Client: The target is the beta subunit of integration host factor, a bacterial protein that bends DNA. Its sequence is: MDNSRFEAHLNVTKADIVDKIANETGLTKLETKAVVDGLLLSIIESLADGKRIELRGFGVFSVKSRKPRMARNPRTGDPVPLEERFIPTFKVSSEFQEKVHERLRSESVTPTNGQ

The starting design, a 71-residue minibinder, is: SINIPATVAFLAAQYDVLGENNPELFAATFGLIYRRLSDEQLDELLEKAKGDEDFYKRLKELREEFDAARQ

Folding the sequences together gives this model.
């Protein structure tokens, strides 16, 4: 009865990802963390520059803009300017979506473990 | 042990993000991996990269630069 524990770790952390990459590449965990952090920062900086990042087989990072408009205060009716907003987005590729769907369907994994 | 197919996939993903936007970080990332691989493993890595002309060309350039610096 050595596997009677009921906890399942459903959350993958950055440290978990770093450990896997380090094991596969032969890099240290410290080196791997630095590279992963650098990648994430580069995505942020590229989007902040208004650029688009397409990762074939994975998805697309981009920025959507919401145009400025005039709205009304619902209590007073007074005009309220809404400034332009920039919203970072990520859209999965069809390959990404299909891979996830296939894995979950073939293993019959339920997202919620019932009561 | 070092998994060359996984390492190529990791480098390809890095290149897709960094190749234009932060080429110095990509080069540094490759340098870390370069130092851990034998010449035979580097040959295998480059062979697996040939399916993407730009990525392959960049890896080949970097290998030549690191080979020259190593003496």
């Amino acid at each position: 009865m050595d596997n009677s524990r009921f906890e399942a770790h459903l959350n993958v952390t950055k440290a978990d990802i770093v450990d896997k990459i380090a094991n596969e590449t032969g890099l240290t965990k410290l080196e791997t963390k630095a590279v992963v952090d650098g990648l994430l920062l580069s995505i942020i900086e590229s989007l902040a520059d208004g650029k688009r990042i397409e990762l074939r087989g994975f998805g697309v990072f981009s920025v959507k803009s919401r145009k400025p408009r005039m709205a009304r205060n619902p209590r007073t009716g007074d005009p309220v300017p809404l400034e332009e907003r920039f919203i970072p987005t990520f859209k999965v590729s069809s390959e990404f979506q299909e891979k996830v769907h296939e894995r979950l369907r073939s293993e019959s994994v339920t997202p919620t473990n019932g009561q | 042990s070092i998994n060359i197919p996984a390492t190529v996939a990791f480098l390809a993903a890095q290149y897709d993000v960094l190749g234009e936007n932060n080429p110095e970080l990509f080069a540094a990332t490759f340098g870390l991996i370069y130092r851990r691989l034998s010449d035979e493993q580097l040959d295998e890595l480059l062979e697996k990269a040939k399916g993407d002309e730009d990525f392959y060309k960049r890896l080949k350039e970097l290998r030549e630069e690191f080979d020259a610096a190593r003496q």

Where does it sit?

Consultant: Its first two helices lie against a largely hydrophobic target surface, including I21, L27, V35, L39, I43 and L55, bordered by polar residues such as E24, E31 and S46. Every structure and outcome here is computed, and none is measured in an experiment.

Client: The first round is P5->A, in the binder's first helix. How does it fare?

Consultant: It ranks worse than the start. P5 has no steady contact with the target, yet with alanine the binder cannot be placed reliably. The contacts don't explain this.

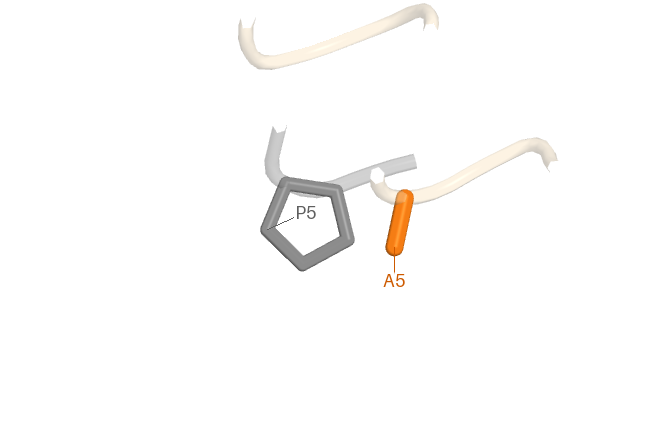
P5->A, with no target residue close enough to draw; close-ups show old side chains in gray, new ones in orange and target residues in blue. Throughout, dashed lines are the polar contacts of just the one model drawn; the text follows the consensus of the predictions, so the two can differ.

Client: What about I2->Y, in the opening loop?

Consultant: The calculation disfavors it. I2 rests against the target's T25, while the tyrosine variant has no dependable pose. A large ring may fit this edge less well than a compact aliphatic group.

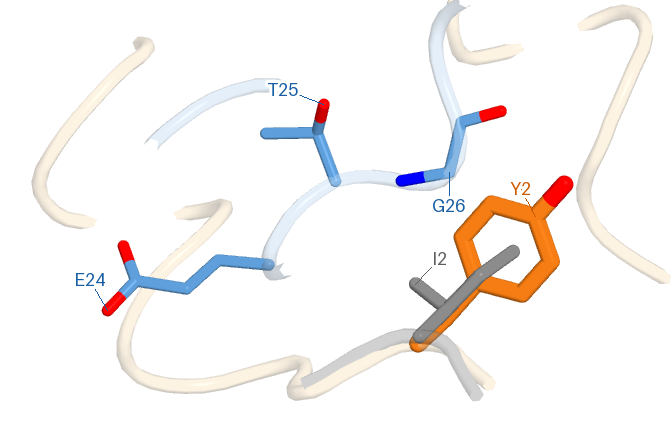
I2->Y near target E24, T25 and G26, with the variant laid onto the earlier pose.

Client: And I2->F/T29->W?

Consultant: That ranks worse too. In the incumbent, still the starting design, I2 meets the target's T25 and T29, on the second helix, meets its V35. With both aromatics the pose is uncertain. Crowding is plausible, but either swap could be responsible.

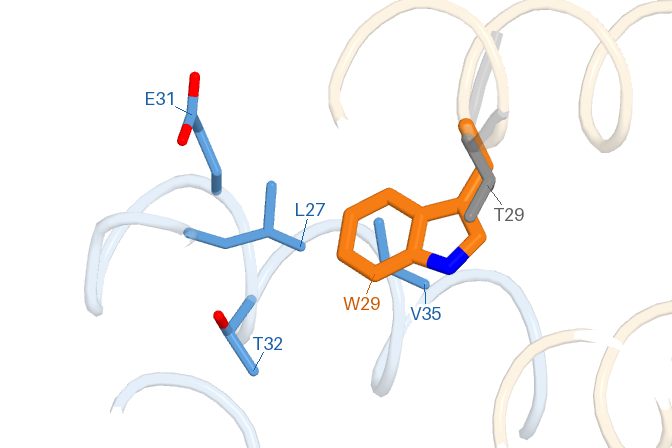
T29->W near target L27, E31, T32 and V35, with the variant laid onto the earlier pose.

Client: Next is N22->H, in the loop after the first helix.

Consultant: It is disfavored. N22 only grazes the target's S42, and the histidine variant cannot be positioned with confidence. So faint a contact offers little explanation.

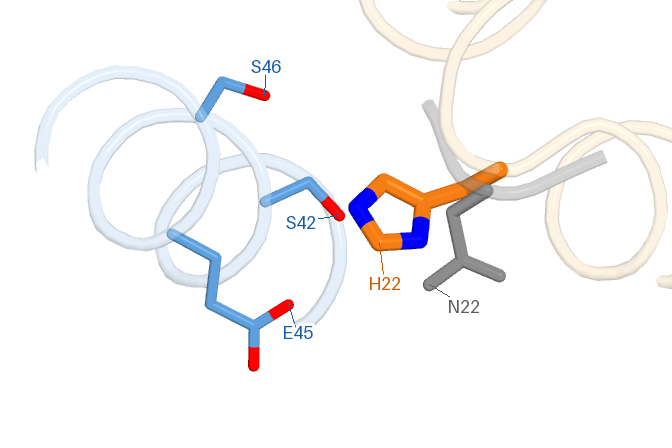
N22->H near target S42, E45 and S46.

Client: What does R36->M do, on the second helix?

Consultant: The design ranks worse. R36 lies against the target's G26 and L27, hydrogen-bonds to the G26 backbone and forms a salt bridge with E31. Methionine can supply neither of those polar interactions, which may matter in this design, though its pose is too uncertain to tell.

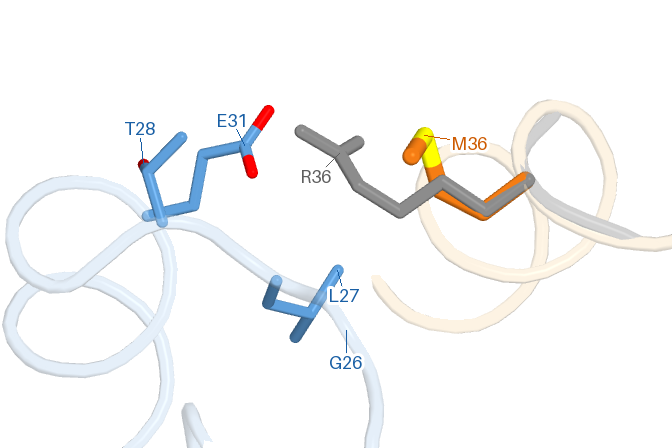
R36->M near target G26, L27, T28 and E31, with the variant laid onto the earlier pose.

Client: How about Q14->A, in the first helix?

Consultant: It ranks far better and becomes the incumbent. Q14 presses against the target's L39, which alanine just brushes, and the binder's D52 gains a salt bridge with the target's R56. A long polar side chain probably suits that hydrophobic spot poorly, so removing it may let the helix settle.

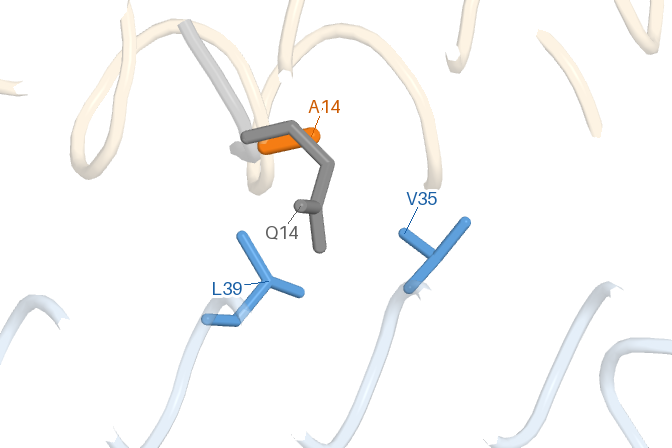
Q14->A near target V35 and L39.

Client: On that design, what does L18->F/T29->I give?

Consultant: A far worse ranking. The incumbent sets L18 against the target's L39 and T29 against its V35, but the variant has no trustworthy pose. Making those side chains larger or greasier is evidently not enough, even opposite hydrophobic partners.

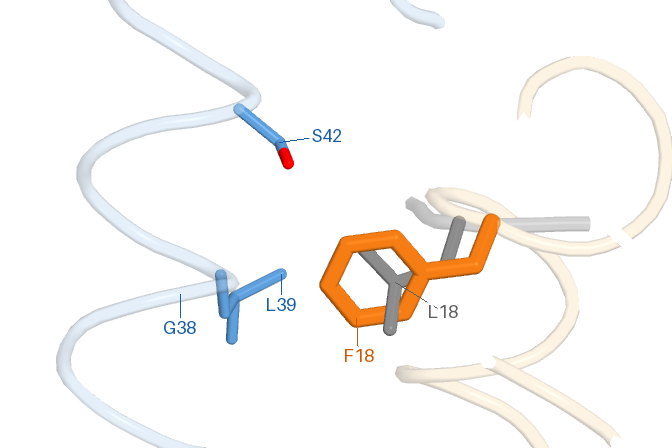
L18->F near target G38, L39 and S42.

Client: And L18->F alone?

Consultant: It ranks worse than the incumbent, though less severely than the pair. The ring keeps leucine's contact with the target's L39 and adds S42, so more contact need not mean a better fit. The comparison suggests that T29->I adds a cost, at least alongside F18.

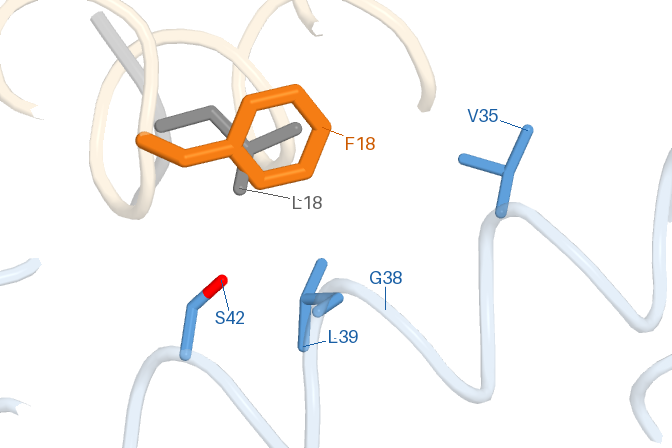
L18->F near target V35, G38, L39 and S42.

Client: What happens with D52->M, in a later loop?

Consultant: The ranking is about the same, and the incumbent stays. The salt bridge to the target's R56 disappears, and methionine finds no lasting partner. That bridge seems dispensable, so it is unlikely to explain the gain from Q14->A.

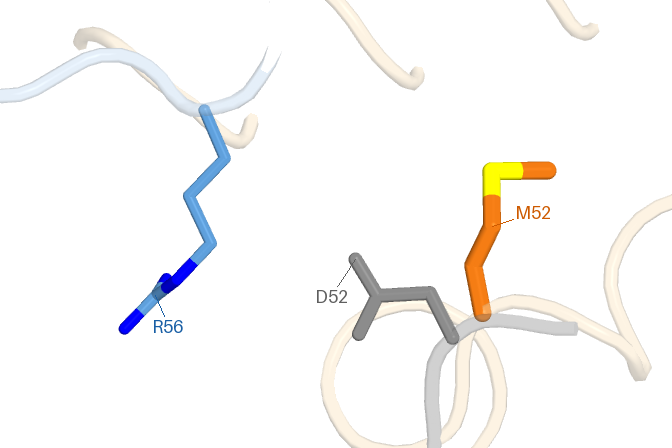
D52->M near target R56.

Client: Now D16->L/L32->R, one swap on each interface helix.

Consultant: The calculation strongly disfavors it. D16 gives up a salt bridge with the target's R56, and leucine only skims L39 and L55. R32 keeps leucine's contact with the target's E31, adds a salt bridge to it and reaches L27.

The pose also shifts. The binder's F10 gains target L27 and T32, and its A14 gains V35, but its T7 loses target T25 and its V17 loses I43 and L55. The new charge pair may come at the expense of the overall fit, though neither swap is isolated.

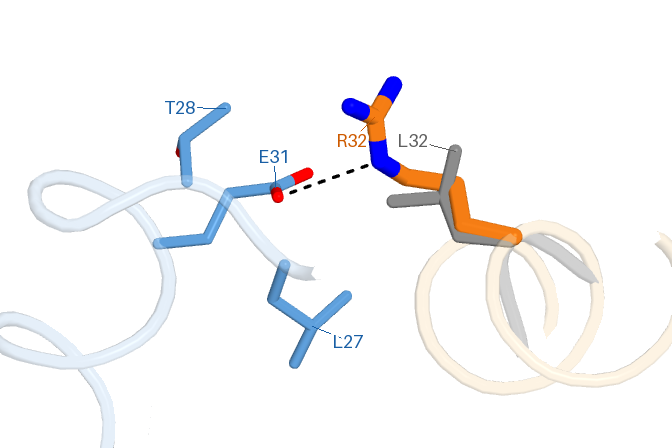
L32->R near target L27, T28 and E31, with the old binder laid onto the new pose.

Client: What of A9->F/L25->F?

Consultant: This pair ranks better and is carried forward. Binder position 9 makes no steady target contact before or after, while F25 covers the target's G38, as leucine does. Glycine has no side chain, so it plausibly leaves room for a flat ring, but the credit belongs to the pair. Elsewhere, the binder's I2 gains target G26, A14 closes on L39, and D16 hydrogen-bonds to the R56 backbone.

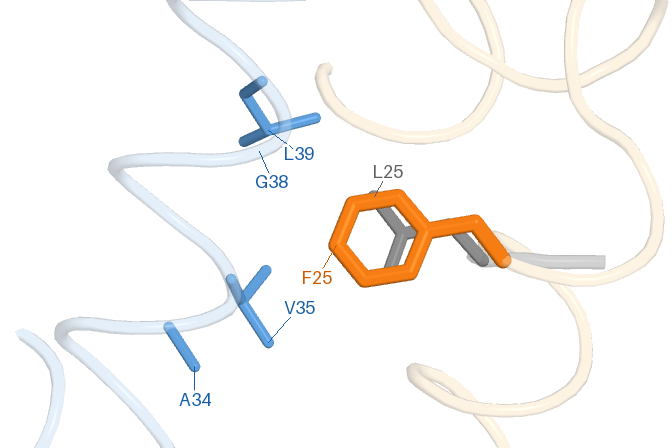
L25->F near target A34, V35, G38 and L39.

Client: How does F10->L/L32->I compare with that incumbent?

Consultant: It ranks far worse. F10 spans the target's I21 and V35, whereas leucine reaches only I21. I32 still meets the target's E31. The binder's opening loop slips as well: I2 moves from target T25 to L27, and N3 moves its contact and backbone hydrogen bond from E24 to T25. An underfilled hydrophobic patch is a reasonable guess, but I32 may contribute.

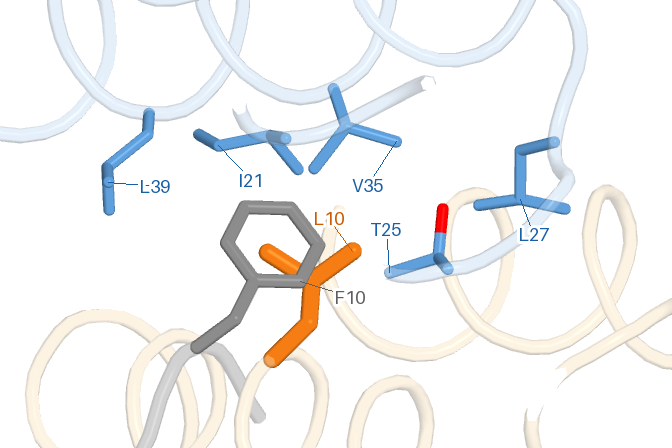
F10->L near target I21, T25, L27, V35 and L39.

Client: And L18->M/F25->R?

Consultant: The pair is heavily disfavored. M18 retains the contact with the target's L39, but R25 only glances off G38 and S42, where the ring sits against G38. The binder's A14 also loses L39. A flexible, charged side chain is probably a poor cover for this patch, although the methionine's share is unknown.

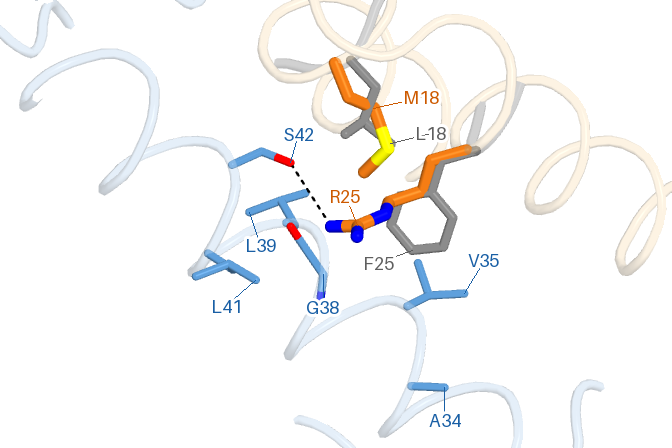
F25->R and L18->M near target A34, V35, G38, L39, L41 and S42.

Client: What about F25->M/L32->V, both on the second helix?

Consultant: The result is a far worse ranking. The incumbent's F25 and L32 rest on the target's G38 and E31, and the variant cannot be placed reliably. Both replacements are smaller, and valine is less suited to a helix, so packing or helix stability might suffer.

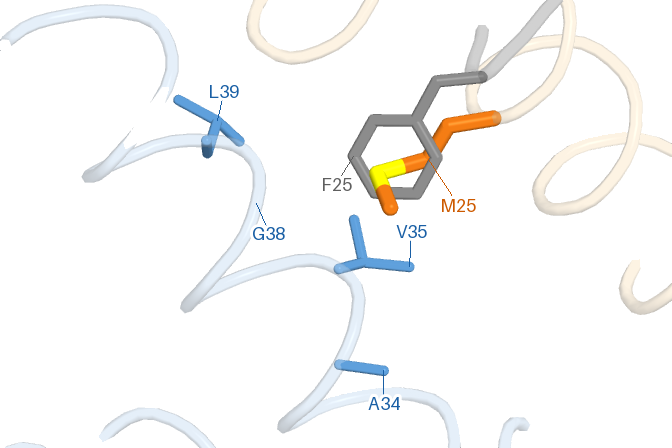
F25->M near target A34, V35, G38 and L39.

Client: Take D16->Y on its own.

Consultant: It comes out about level, so D16 stays. Tyrosine keeps the contact with the target's L55 but loses the salt bridge and backbone hydrogen bond to R56. The binder's N21 gains a hydrogen bond to target K51, while its I2 loses G26. A negative charge appears optional here, which suggests that losing it does not alone explain D16->L/L32->R.

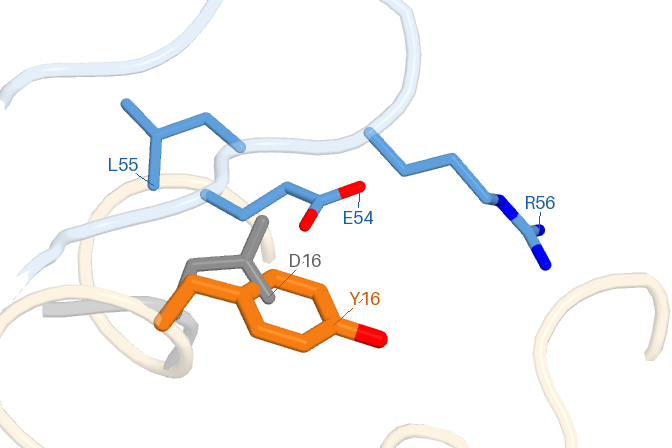
D16->Y near target E54, L55 and R56.

Client: This round combines A13->T/L18->E/I33->L/R36->K. How does it go?

Consultant: It ranks worse. Position 13 still just skirts the target's L55, and position 33 still meets its L27. E18 keeps target L39 and adds contact and a hydrogen bond with S42. K36 retains G26, L27 and the E31 salt bridge, but loses the hydrogen bond to the G26 backbone. The binder's N21 also loses its bond to target S46. Putting a charge beside L39 may be costly, but no single swap can be blamed.

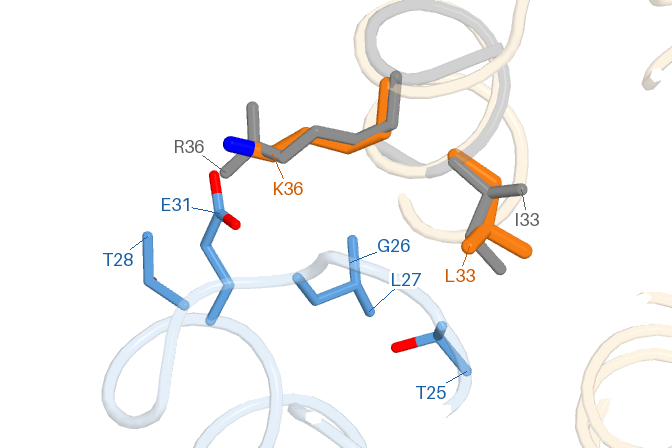
R36->K and I33->L near target T25, G26, L27, T28 and E31.

Client: And N3->H/V17->A/R36->L/E53->P?

Consultant: The calculation favors this set, and it becomes the incumbent. H3 preserves the contact and backbone hydrogen bond with the target's E24, an interaction that needs no particular side chain. A17 keeps target L39, gives up valine's packing with S42 and I43, and hydrogen-bonds to S42 through its backbone. The binder's N21 gains a bond to S42 too, perhaps because the smaller residue allows a closer approach.

L36 stays against target G26 and L27 without arginine's polar bonds, so those are not essential in this setting, despite the R36->M result. Position 53, in the fourth helix, has no steady target contact either way. The binder's I2 loses G26, and its A14 and L18 ease away from L39. The gain belongs to the whole set.

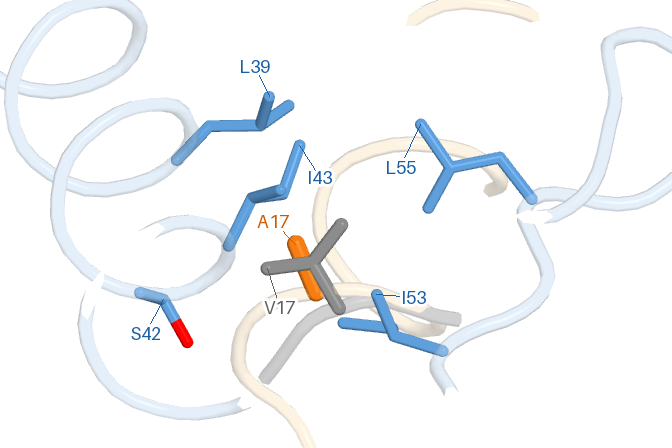
V17->A near target L39, S42, I43, I53 and L55.

Client: What does A14->V do there?

Consultant: The ranking hardly moves, and alanine is kept. Valine turns light touches on the target's V35 and L39 into firm contacts, and the binder's F25 gains V35, but its N21 loses the hydrogen bond to target S42. These changes may offset each other. Either small nonpolar residue seems acceptable.

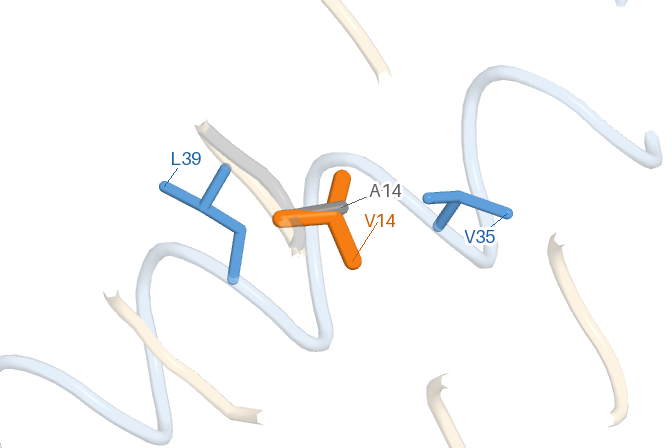
A14->V near target V35 and L39.

Client: And F10->M/A14->V/L18->N/F25->L?

Consultant: It ranks far worse. In the incumbent, F10 bridges the target's I21 and V35, F25 covers G38, and A14 and L18 lie loosely near L39. The variant has no dependable pose. Since A14->V alone is neutral, suspicion falls on removing the rings, placing polar asparagine at 18, or the combination.

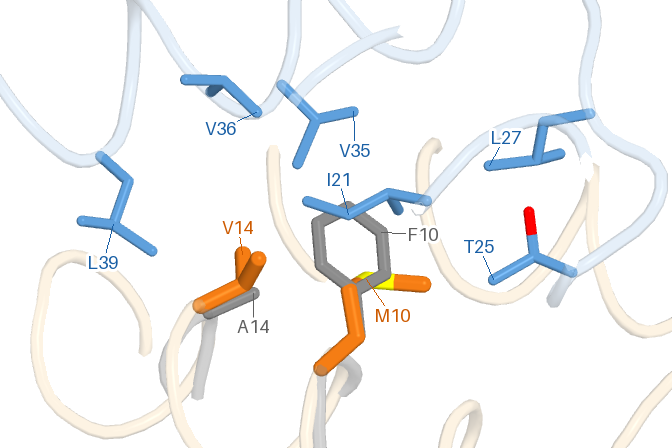
F10->M and A14->V near target I21, T25, L27, V35, V36 and L39, with the variant laid onto the earlier pose.

Client: Which design comes out best overall?

Consultant: The one carrying N3->H/A9->F/Q14->A/V17->A/L25->F/R36->L/E53->P. It ranks far better than the start and has a confidently predicted interface, though whether it really binds is unknown. Its sequence is: SIHIPATVFFLAAAYDALGENNPEFFAATFGLIYRLLSDEQLDELLEKAKGDPDFYKRLKELREEFDAARQ

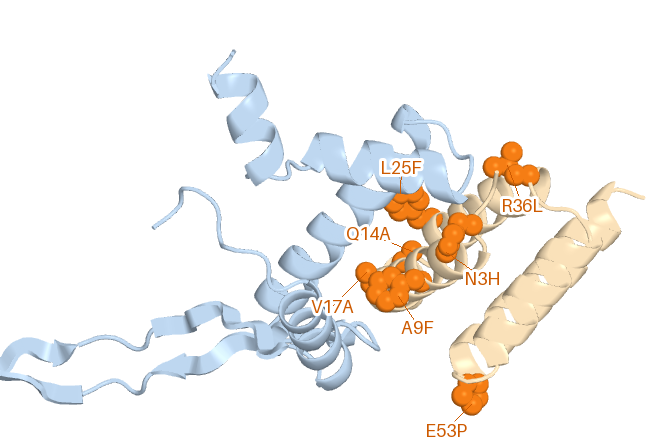
The final complex, with the target in pale blue, the binder in pale orange and side chains that differ from the start as orange spheres.

Client: So what does this target want from a binder?

Consultant: The predictions favor a closely fitted hydrophobic face. Binder F10 spans target I21 and V35, and F25 covers G38. Every variant replacing either ring ranks far worse, though always with other swaps present. Opposite target L39, they favor small nonpolar residues: alanine or valine at 14, the clearest single lesson, and alanine at 17 as part of a set. Binder T29 meets target V35, L32 meets E31, and I33 and L36 lie against L27.

Around that face, the favored design has I2 and T7 on target T25, A6 and the backbone of position 3 on E24, and polar N21 bonding to S42 and S46. Its R35 pairs with target E31, a bridge no round probes. Its D16 and D52 pair with target R56, but each can be replaced singly with little predicted effect.

The calculation argues against glutamine at binder position 14, aromatics at 2 and 18, and P5->A or N22->H. Less certainly, it disfavors bulkier residues at 29, replacing L32, and charge at 18 or 25. Added contacts or salt bridges do not by themselves earn a better predicted ranking, and preserving the fit of the two helices seems to matter more.